# Fitting a nanobody to an aminoglycoside phosphotransferase domain

The target is an aminoglycoside phosphotransferase domain-containing protein from Actinomycetes. The binder is a nanobody, numbered sequentially along the chain shown.

Target sequence: MNDQLFGELLAVAASVLPGEDMDGATLARGGSHEVVLLPGRAAVRVARSPTAAAALPRRTELLRRLAGLGLPFTVPVPLSDVTEVAGRTAVALSCAAWLERTAGWEPPAA
Starting nanobody: QVQLVESGGGSVQAGGSLRLSCAASGNTSSLKAMGWFRQGPGKEREGVASIITINGSPYYTDSVKGRFTISQDNAKNTIYLQMNSLKPEDTAMYFCAGATPYNSRLFLPDSYKYWGRGTQVTVSS

Folding the sequences together gives this model.
């Protein structure tokens, strides 16, 4: 893990979740995103490419719709808008146990 | 440590509008989510709308989407529920709720620690 990259991603996460304590944060890598994990609290997805960044708003909107459906399984709930910070596109999600184990999972495109 | 007080309930004809308010006091900076729940006669308490307090992101159940709007005024520690196009099936006691951790179950009552006493909304045909 690159310490400079982790420090940059922590700064992005702190910007997306102002007032949250970054203590205990870890970094996980998914296929399209880096994920800053705040275990038991939140996850911040940061797009790894312009293609991933361009898709993030649509995929986040799908999660917003799913949050209203009362599904039999836990779905991450967006805690922020999709935001550009220091040239990186990111969004904060509520923490779900499967998200911590499967960092980078995304819902199907709508 | 947080107290929630609802207001704005009342009686209205079908198709009408009401605006509910929920004022929070005490350690309000700890609230990460707030929401509205409702309980009709003989029914379980169900979620209506929730808001993430850090940025005001709203969430709605399907039964109210397009008709109800949740919003917040952080300067007054207050959330609102604008209810338009009311139907008789919206008749219920409406409760304000608050949560200290972020959670993925925005419409489960068990995810909320603080509750108001409720305000009655009655919609007649």
């Amino acid at each position: 893990m690159n310490d400079q990259l982790f420090g940059e991603l922590l700064a992005v996460a702190a910007s997306v979740l102002p007032g949250e304590d970054m203590d205990g944060a870890t970094l996980a890598r998914g296929g399209s995103h880096e994920v800053v994990l705040l275990p038991g609290r939140a996850a911040v997805r940061v797009a790894r490419s312009p293609t991933a960044a361009a898709a993030l708003p649509r995929r986040t909107e799908l999660l917003r719709r799913l949050a209203g459906l009362g599904l039999p399984f836990t779905v991450p709930v967006p805690l922020s808008d999709v935001t550009e910070v220091a040239g990186r596109t990111a969004v904060a999600l509520s923490c779900a146990a499967w998200l911590e184990r499967t960092a980078g999972w995304e819902p199907p495109a709508a | 440590q947080v107290q929630l007080v609802e207001s704005g309930g009342g009686s209205v004809q079908a198709g009408g509008s009401l605006r509910l308010s929920c004022a929070a006091s005490g350690n309000t900076s700890s609230l990460k989510a707030m929401g509205w729940f409702r309980q009709g006669p003989g029914k379980e308490r169900e979620g209506v709308a929730s808001i993430i307090t850090i940025n005001g992101s709203p969430y709605y159940t399907d039964s109210v989407k397009g008709r109800f709007t949740i919003s917040q005024d952080n300067a007054k520690n207050t959330i609102y529920l604008q209810m338009n196009s009311l139907k008789p099936e919206d008749t219920a006691m409406y409760f304000c709720a608050g949560a200290t951790p972020y959670n993925s179950r925005l419409f489960l009552p068990d995810s909320y620690k603080y509750w108001g006493r409720g305000t009655q909304v009655t919609v007649s045909s």

Nothing here is measured: the structures are computed models, and the effect of each sequence change is inferred from how a structure prediction model scores the interface.

## CDR2 over the Pro18 loop and Arg64

Round 1 takes Tyr59 to Lys, in CDR2. Evaluated for its effect on binding to the target, the mutation gets a predicted call of strongly unfavorable, and the starting design remains the current lead. Tyr59 lays its ring against the target's Arg64, Ala67 and Val77, with hydrogen bonds to Arg64 and to the backbone of Pro78. With Lys59 the model does not settle on a placement it trusts, so the new contacts cannot be read. A likely reason for the drop is that lysine has no aromatic ring to cover this patch, and it brings a positive charge towards Arg64.

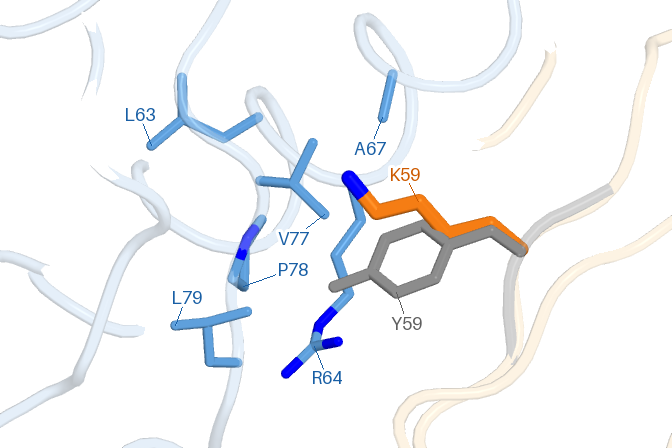
Tyr59 to Lys, laid onto the earlier design's pose, with the old side chain in gray, the new one in orange and target residues, including Arg64, Ala67, Val77 and Pro78, in blue. Throughout, dashed lines are the polar contacts of just the one model drawn; some don't hold up in repeat predictions, and the text doesn't count them.

Round 2 makes two mutations in CDR2, Ile54 to Lys and Asn55 to Thr. Summary line for the pair and binding to the target: predicted direction, upward. The double mutant becomes the current lead. Ile54 rests on the target's Leu17 and Pro18, while Lys54 reaches Gly19 and Glu20 and hydrogen-bonds to the backbone of Gly19. Asn55 makes only slight contact with the target, whereas Thr55 sits against Leu79 and Ser80 and hydrogen-bonds to the backbone of Leu79. Binder residues Ser57 and Ser104 also pick up contacts. The positive charge of lysine plausibly suits the neighborhood of acidic Glu20, but the two mutations arrive together, so neither can claim the gain.

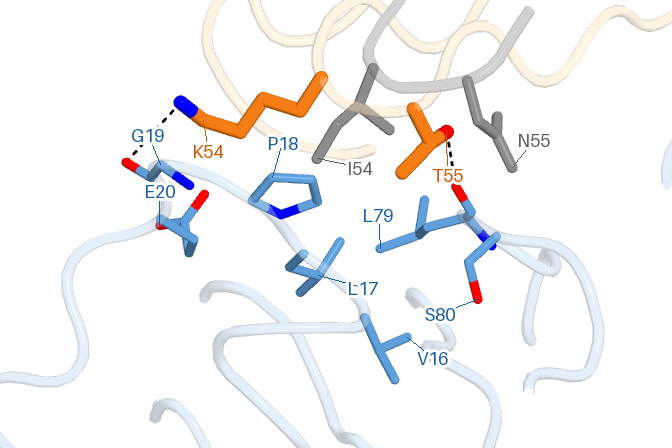
Ile54 to Lys and Asn55 to Thr, with target residues Val16, Leu17, Pro18, Gly19, Glu20, Leu79 and Ser80.

## CDR1 beside Glu20

Round 3 changes Lys32 to Arg, in CDR1. With this mutation, binding is predicted to come out stronger than for the current lead, so Arg32 is carried forward. Both side chains form a salt bridge with the target's Glu20, so the key interaction is kept rather than created. Arg32 also lies close to the target's Arg41, a like charge that should be mildly unhelpful, and the binder's Ser104 loses its contacts with Thr74 and Val75. The listed contacts therefore do not explain the improvement. What they do show is that a positive charge remains opposite Glu20.

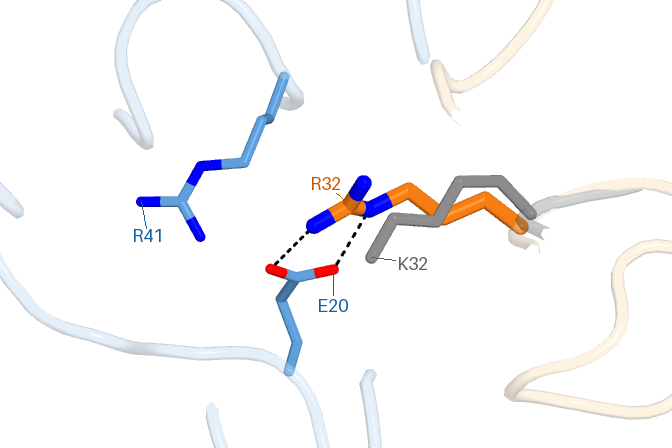
Lys32 to Arg, with target residues Glu20 and Arg41.

Round 4 combines Arg32 to His in CDR1 with Leu106 to Met in CDR3. Introducing the pair is predicted to decrease the binder's affinity for the target, and the current lead stays. His32 replaces the salt bridge to Glu20 with a hydrogen bond and leans on Leu79. Met106 moves from Val77 to Ala67. The whole pose shifts, and Thr55 loses its contacts with Leu79. Histidine usually carries less positive charge than arginine, which may weaken the pairing with Glu20, but the share owed to Met106 is unknown.

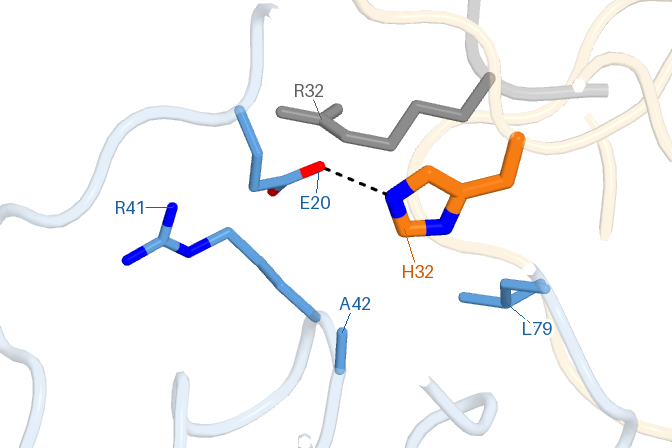
Arg32 to His, with target residues Glu20, Arg41, Ala42 and Leu79.

## CDR2 and CDR3 along the Leu71 to Asp81 stretch

Round 5 replaces Ser57 with Leu, in CDR2. As long as this mutation is included, the binder is expected to outbind the current lead, and Leu57 is kept. Ser57 offers one hydrogen bond to the backbone of the target's Leu79. Leu57 gives that up and spreads over Arg64, Pro78, Leu79 and Ser80. Next to it, the backbone of Pro58 gains a hydrogen bond to Arg64, while Tyr59 loses its own bond to that residue. The probable reason is that a larger, nonpolar side chain covers the greasy surface of Pro78 and Leu79 better than a small polar one.

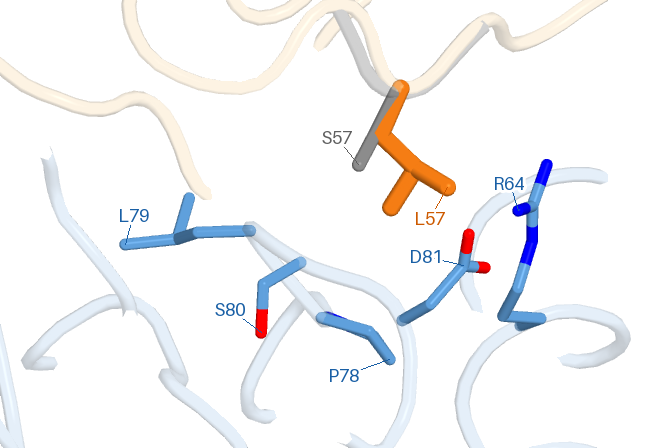
Ser57 to Leu, with target residues Arg64, Pro78, Leu79, Ser80 and Asp81.

Round 6 takes Ser111 to Gly, in CDR3. Provided this mutation is present, the binder's hold on the target is predicted to stay about the same, and the current lead is unchanged. Neither Ser111 nor Gly111 has a steady contact with the target. A side chain that far from the partner has little to lose, which fits the flat result.

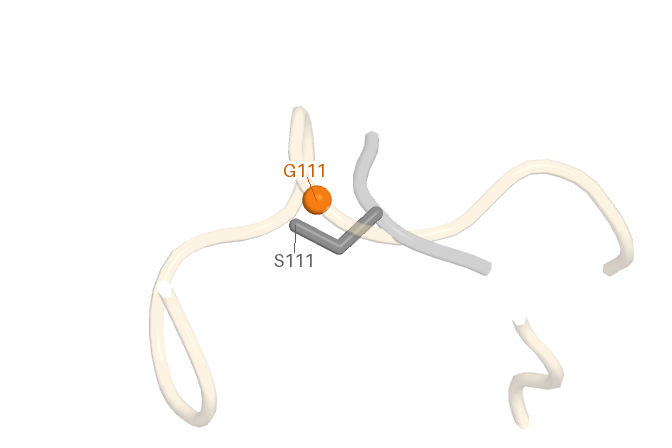
Ser111 to Gly, where no target residue is close enough to be drawn.

Round 7 pairs Thr55 to Ile in CDR2 with Arg105 to Tyr in CDR3. Evaluated together for their effect on binding, they get a predicted call of strongly unfavorable, and the current lead stands. Ile55 cannot make the side-chain hydrogen bond that Thr55 makes to the backbone of Leu79, and it rests on Pro18 and Ser80 instead. Arg105 hydrogen-bonds to the backbone of Leu71, while Tyr105 turns to Phe73 and Thr74. Contacts from Lys54, Leu57 and Tyr102 also thin out. The lost threonine bond is one plausible cost, though the pair leaves the blame undivided.

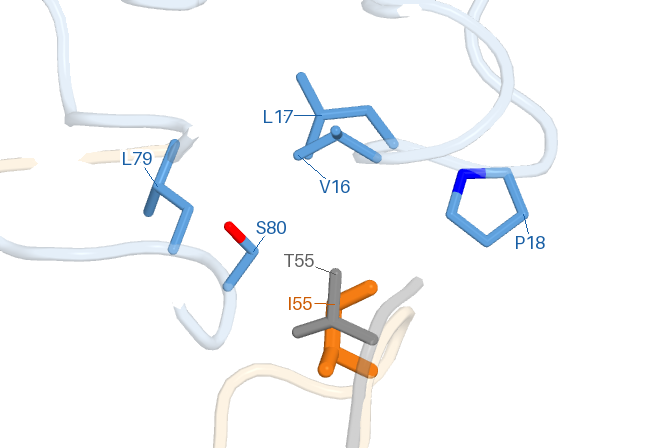
Thr55 to Ile, with target residues Val16, Leu17, Pro18, Leu79 and Ser80.

Round 8 makes two neighboring mutations in CDR3, Arg105 to Ser and Leu106 to Asp. Summary line for the pair and binding to the target: predicted direction, sharply downward. The current lead is kept. Arg105 gives up its hydrogen bond to the backbone of Leu71, and Ser105 only grazes Ala67 and Val77. Leu106 rests on Val77, but Asp106 has no more than slight contact there. A charged side chain is a poor match for nonpolar Val77 and Ala67, a likely part of the loss. The contacts of Pro58 with Arg64 and of Ser104 with Ser94 disappear too.

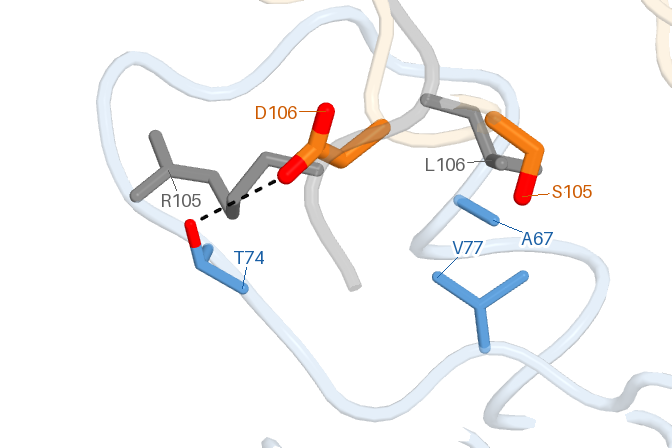
Arg105 to Ser and Leu106 to Asp, with the old binder laid onto the new pose and target residues Ala67, Thr74 and Val77.

Round 9 changes Ala99 to Gly, at the start of CDR3. With this mutation, binding is predicted to come out far weaker than for the current lead, which stays in place. Ala99 has no steady contact with the target, and the model gives no trustworthy placement for the glycine variant. The contacts thus leave the result unexplained. Glycine makes a backbone more flexible, so a less settled CDR3 is possible, but that is only a guess.

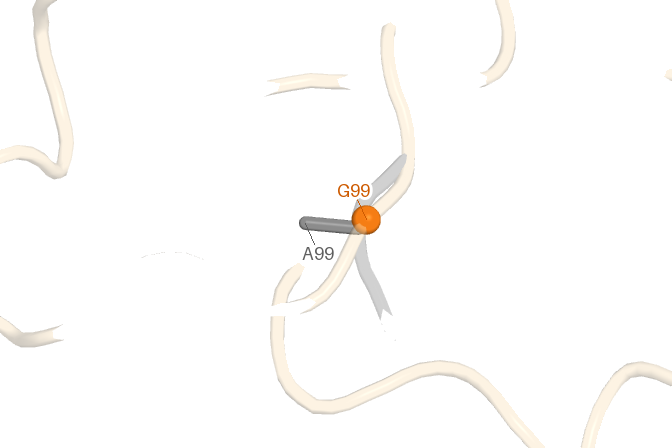
Ala99 to Gly, laid onto the earlier design's pose, where no target residue is close enough to be drawn.

Round 10 tests Arg105 to Ser alone. Introducing it is predicted to leave the binder's affinity for the target about unchanged, and the current lead remains. The hydrogen bond to the backbone of Leu71 goes, and Ser105 has only slight contact with Thr74. That bond therefore seems to contribute little. The result also shifts suspicion for round 8 towards Asp106.

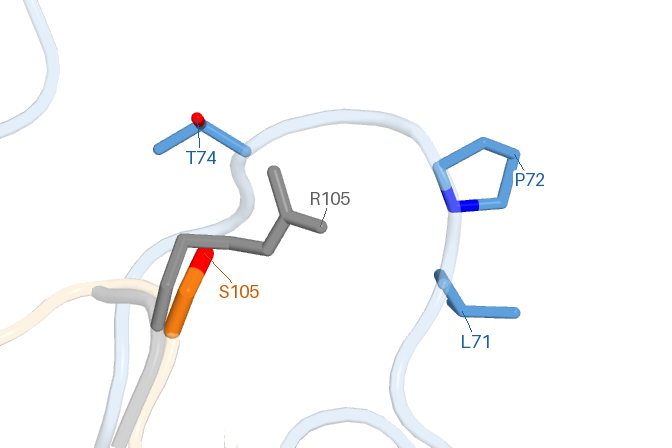
Arg105 to Ser, with target residues Leu71, Pro72 and Thr74.

## CDR2 around Leu79 and Arg64

Round 11 takes Ile52 to Phe. As long as this mutation is included, the binder is expected to track the current lead closely, and Ile52 is retained. Ile52 sits on the target's Leu79, while Phe52 covers Leu79 and Val77. Both side chains are nonpolar, which probably explains why the exchange is tolerated, though the added contact brings no clear gain.

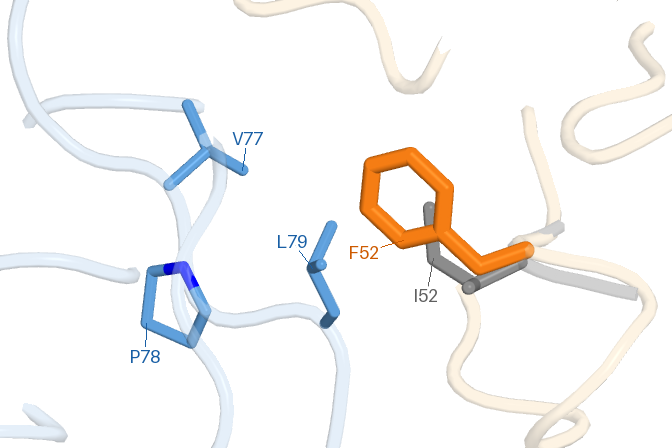
Ile52 to Phe, with target residues Val77, Pro78 and Leu79.

Round 12 joins Ile52 to Lys with Leu57 to Tyr. Provided both are present, the binder's hold on the target is predicted to loosen, and the current lead is unchanged. Lys52 still touches Leu79. Tyr57 keeps all of Leu57's contacts and adds Asp81 and a hydrogen bond to Arg64. Elsewhere, Ser104 loses its hydrogen bond to Ser94, and Leu106 moves from Val77 to Ala67. Placing a charge on nonpolar Leu79 may be part of the cost, but the two mutations are not separated.

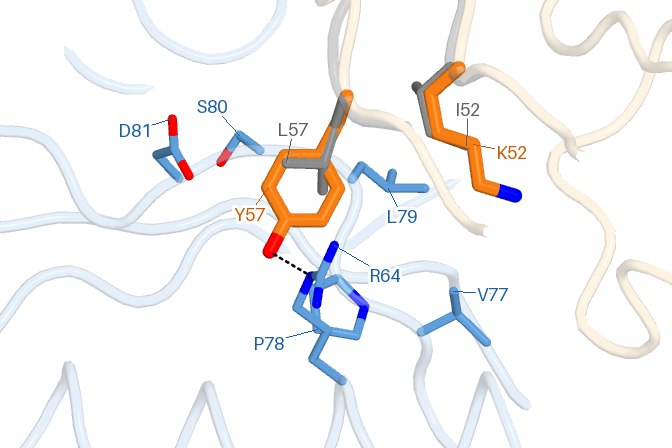
Ile52 to Lys and Leu57 to Tyr, with target residues Arg64, Val77, Pro78, Leu79, Ser80 and Asp81.

Round 13 combines Tyr59 to Asn with Arg105 to Ala. Evaluated for their effect on binding, the two get a predicted call of unfavorable, and the current lead stays. Tyr59 covers Arg64, Ala67 and Val77 and hydrogen-bonds to the backbone of Pro78, whereas Asn59 has only slight contact with Arg64. Ala105 has no steady contact. Since serine at 105 is nearly neutral, the loss of the tyrosine ring is the likelier cause, though alanine is never tested there alone.

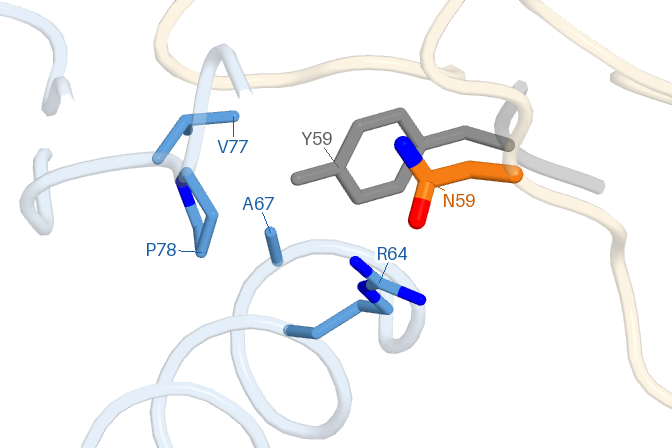
Tyr59 to Asn, with target residues Arg64, Ala67, Val77 and Pro78.

Round 14 changes Leu57 to Gln. Summary line for this mutation and binding to the target: predicted direction, downward. Leu57 is kept. Gln57 still rests on Leu79 and Ser80 and gains a hydrogen bond to the backbone of Asp81, but it leaves Arg64 and Pro78, and the Pro58 backbone loses its bond to Arg64. A polar side chain is probably a poorer cover for this mostly greasy spot, and one new hydrogen bond does not make up for it.

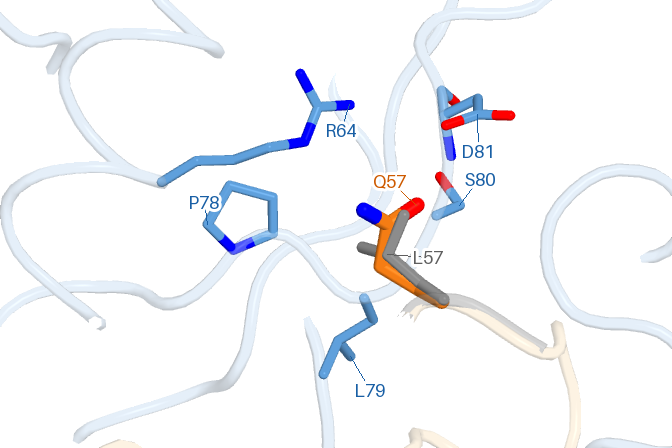
Leu57 to Gln, with target residues Arg64, Pro78, Leu79, Ser80 and Asp81.

## CDR3 at Ser94, then CDR1 with CDR2

Round 15 takes Ser104 to Asp, in CDR3. With this mutation, binding is predicted to come out about equal to the current lead, which stays as it is. Both side chains rest on the target's Thr74 and hydrogen-bond to Ser94. Those shared contacts fit the even result.

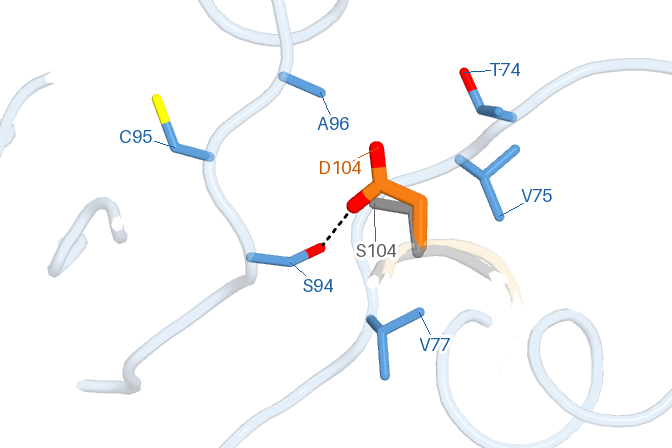
Ser104 to Asp, with target residues Thr74, Val75, Val77, Ser94, Cys95 and Ala96.

Round 16 pairs Arg32 to Met in CDR1 with Leu57 to Phe in CDR2. Introducing both is predicted to decrease the binder's affinity for the target by a wide margin, and the current lead is kept. Arg32 holds a salt bridge with Glu20, while Met32, uncharged, has only slight contact with it. Phe57 keeps Arg64 and Ser80 and adds Asp81, but leaves Pro78 and Leu79. The missing charge opposite Glu20 is a plausible cause, with an unknown share belonging to Phe57.

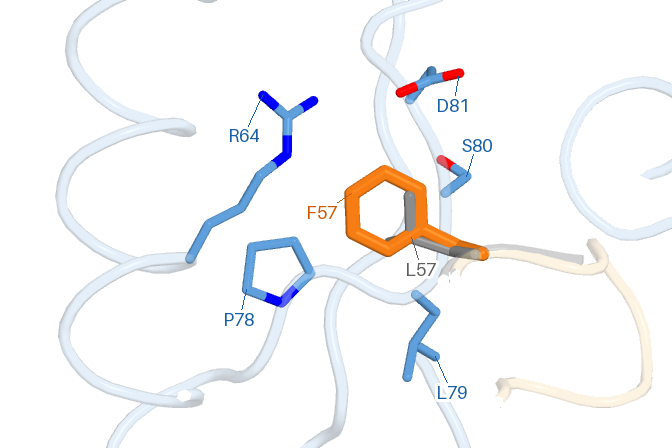
Leu57 to Phe, with target residues Arg64, Pro78, Leu79, Ser80 and Asp81.

The best design overall is the one from round 5, carrying Lys32 to Arg, Ile54 to Lys, Asn55 to Thr and Ser57 to Leu. It is predicted to bind far better than the starting nanobody.

Final nanobody: QVQLVESGGGSVQAGGSLRLSCAASGNTSSLRAMGWFRQGPGKEREGVASIITKTGLPYYTDSVKGRFTISQDNAKNTIYLQMNSLKPEDTAMYFCAGATPYNSRLFLPDSYKYWGRGTQVTVSS

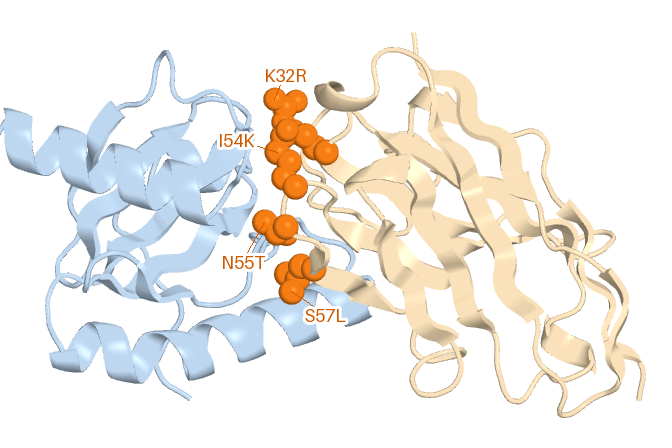
The whole final complex, with the target in pale blue, the binder in pale orange and the side chains that differ from the start as orange spheres.

## What this target wants from a binder

The predictions favor a positive charge at binder position 32, opposite the target's Glu20. Arginine does better than lysine there, and both designs that replace it with histidine or methionine fall back, though each carries a second mutation. Lysine at 54 and threonine at 55 are favored as a pair near Gly19, Glu20 and Leu79, and their separate worth is untested.

Position 57 favors leucine over Arg64, Pro78 and Leu79. Serine and glutamine are each predicted to be weaker there, and the designs with tyrosine or phenylalanine also lose ground, though in company with other changes. Position 59 favors tyrosine, whose ring covers Arg64, Ala67 and Val77. Position 52 accepts isoleucine or phenylalanine against Leu79, while lysine there is doubtful.

In CDR3, a nonpolar leucine at 106 suits Val77, and an acidic residue is best avoided. Position 104 takes serine or aspartate, either of which can bond to Ser94, and position 105 tolerates serine. Ala99 is best left alone even though it does not touch the target, a reminder that contacts do not tell the whole story.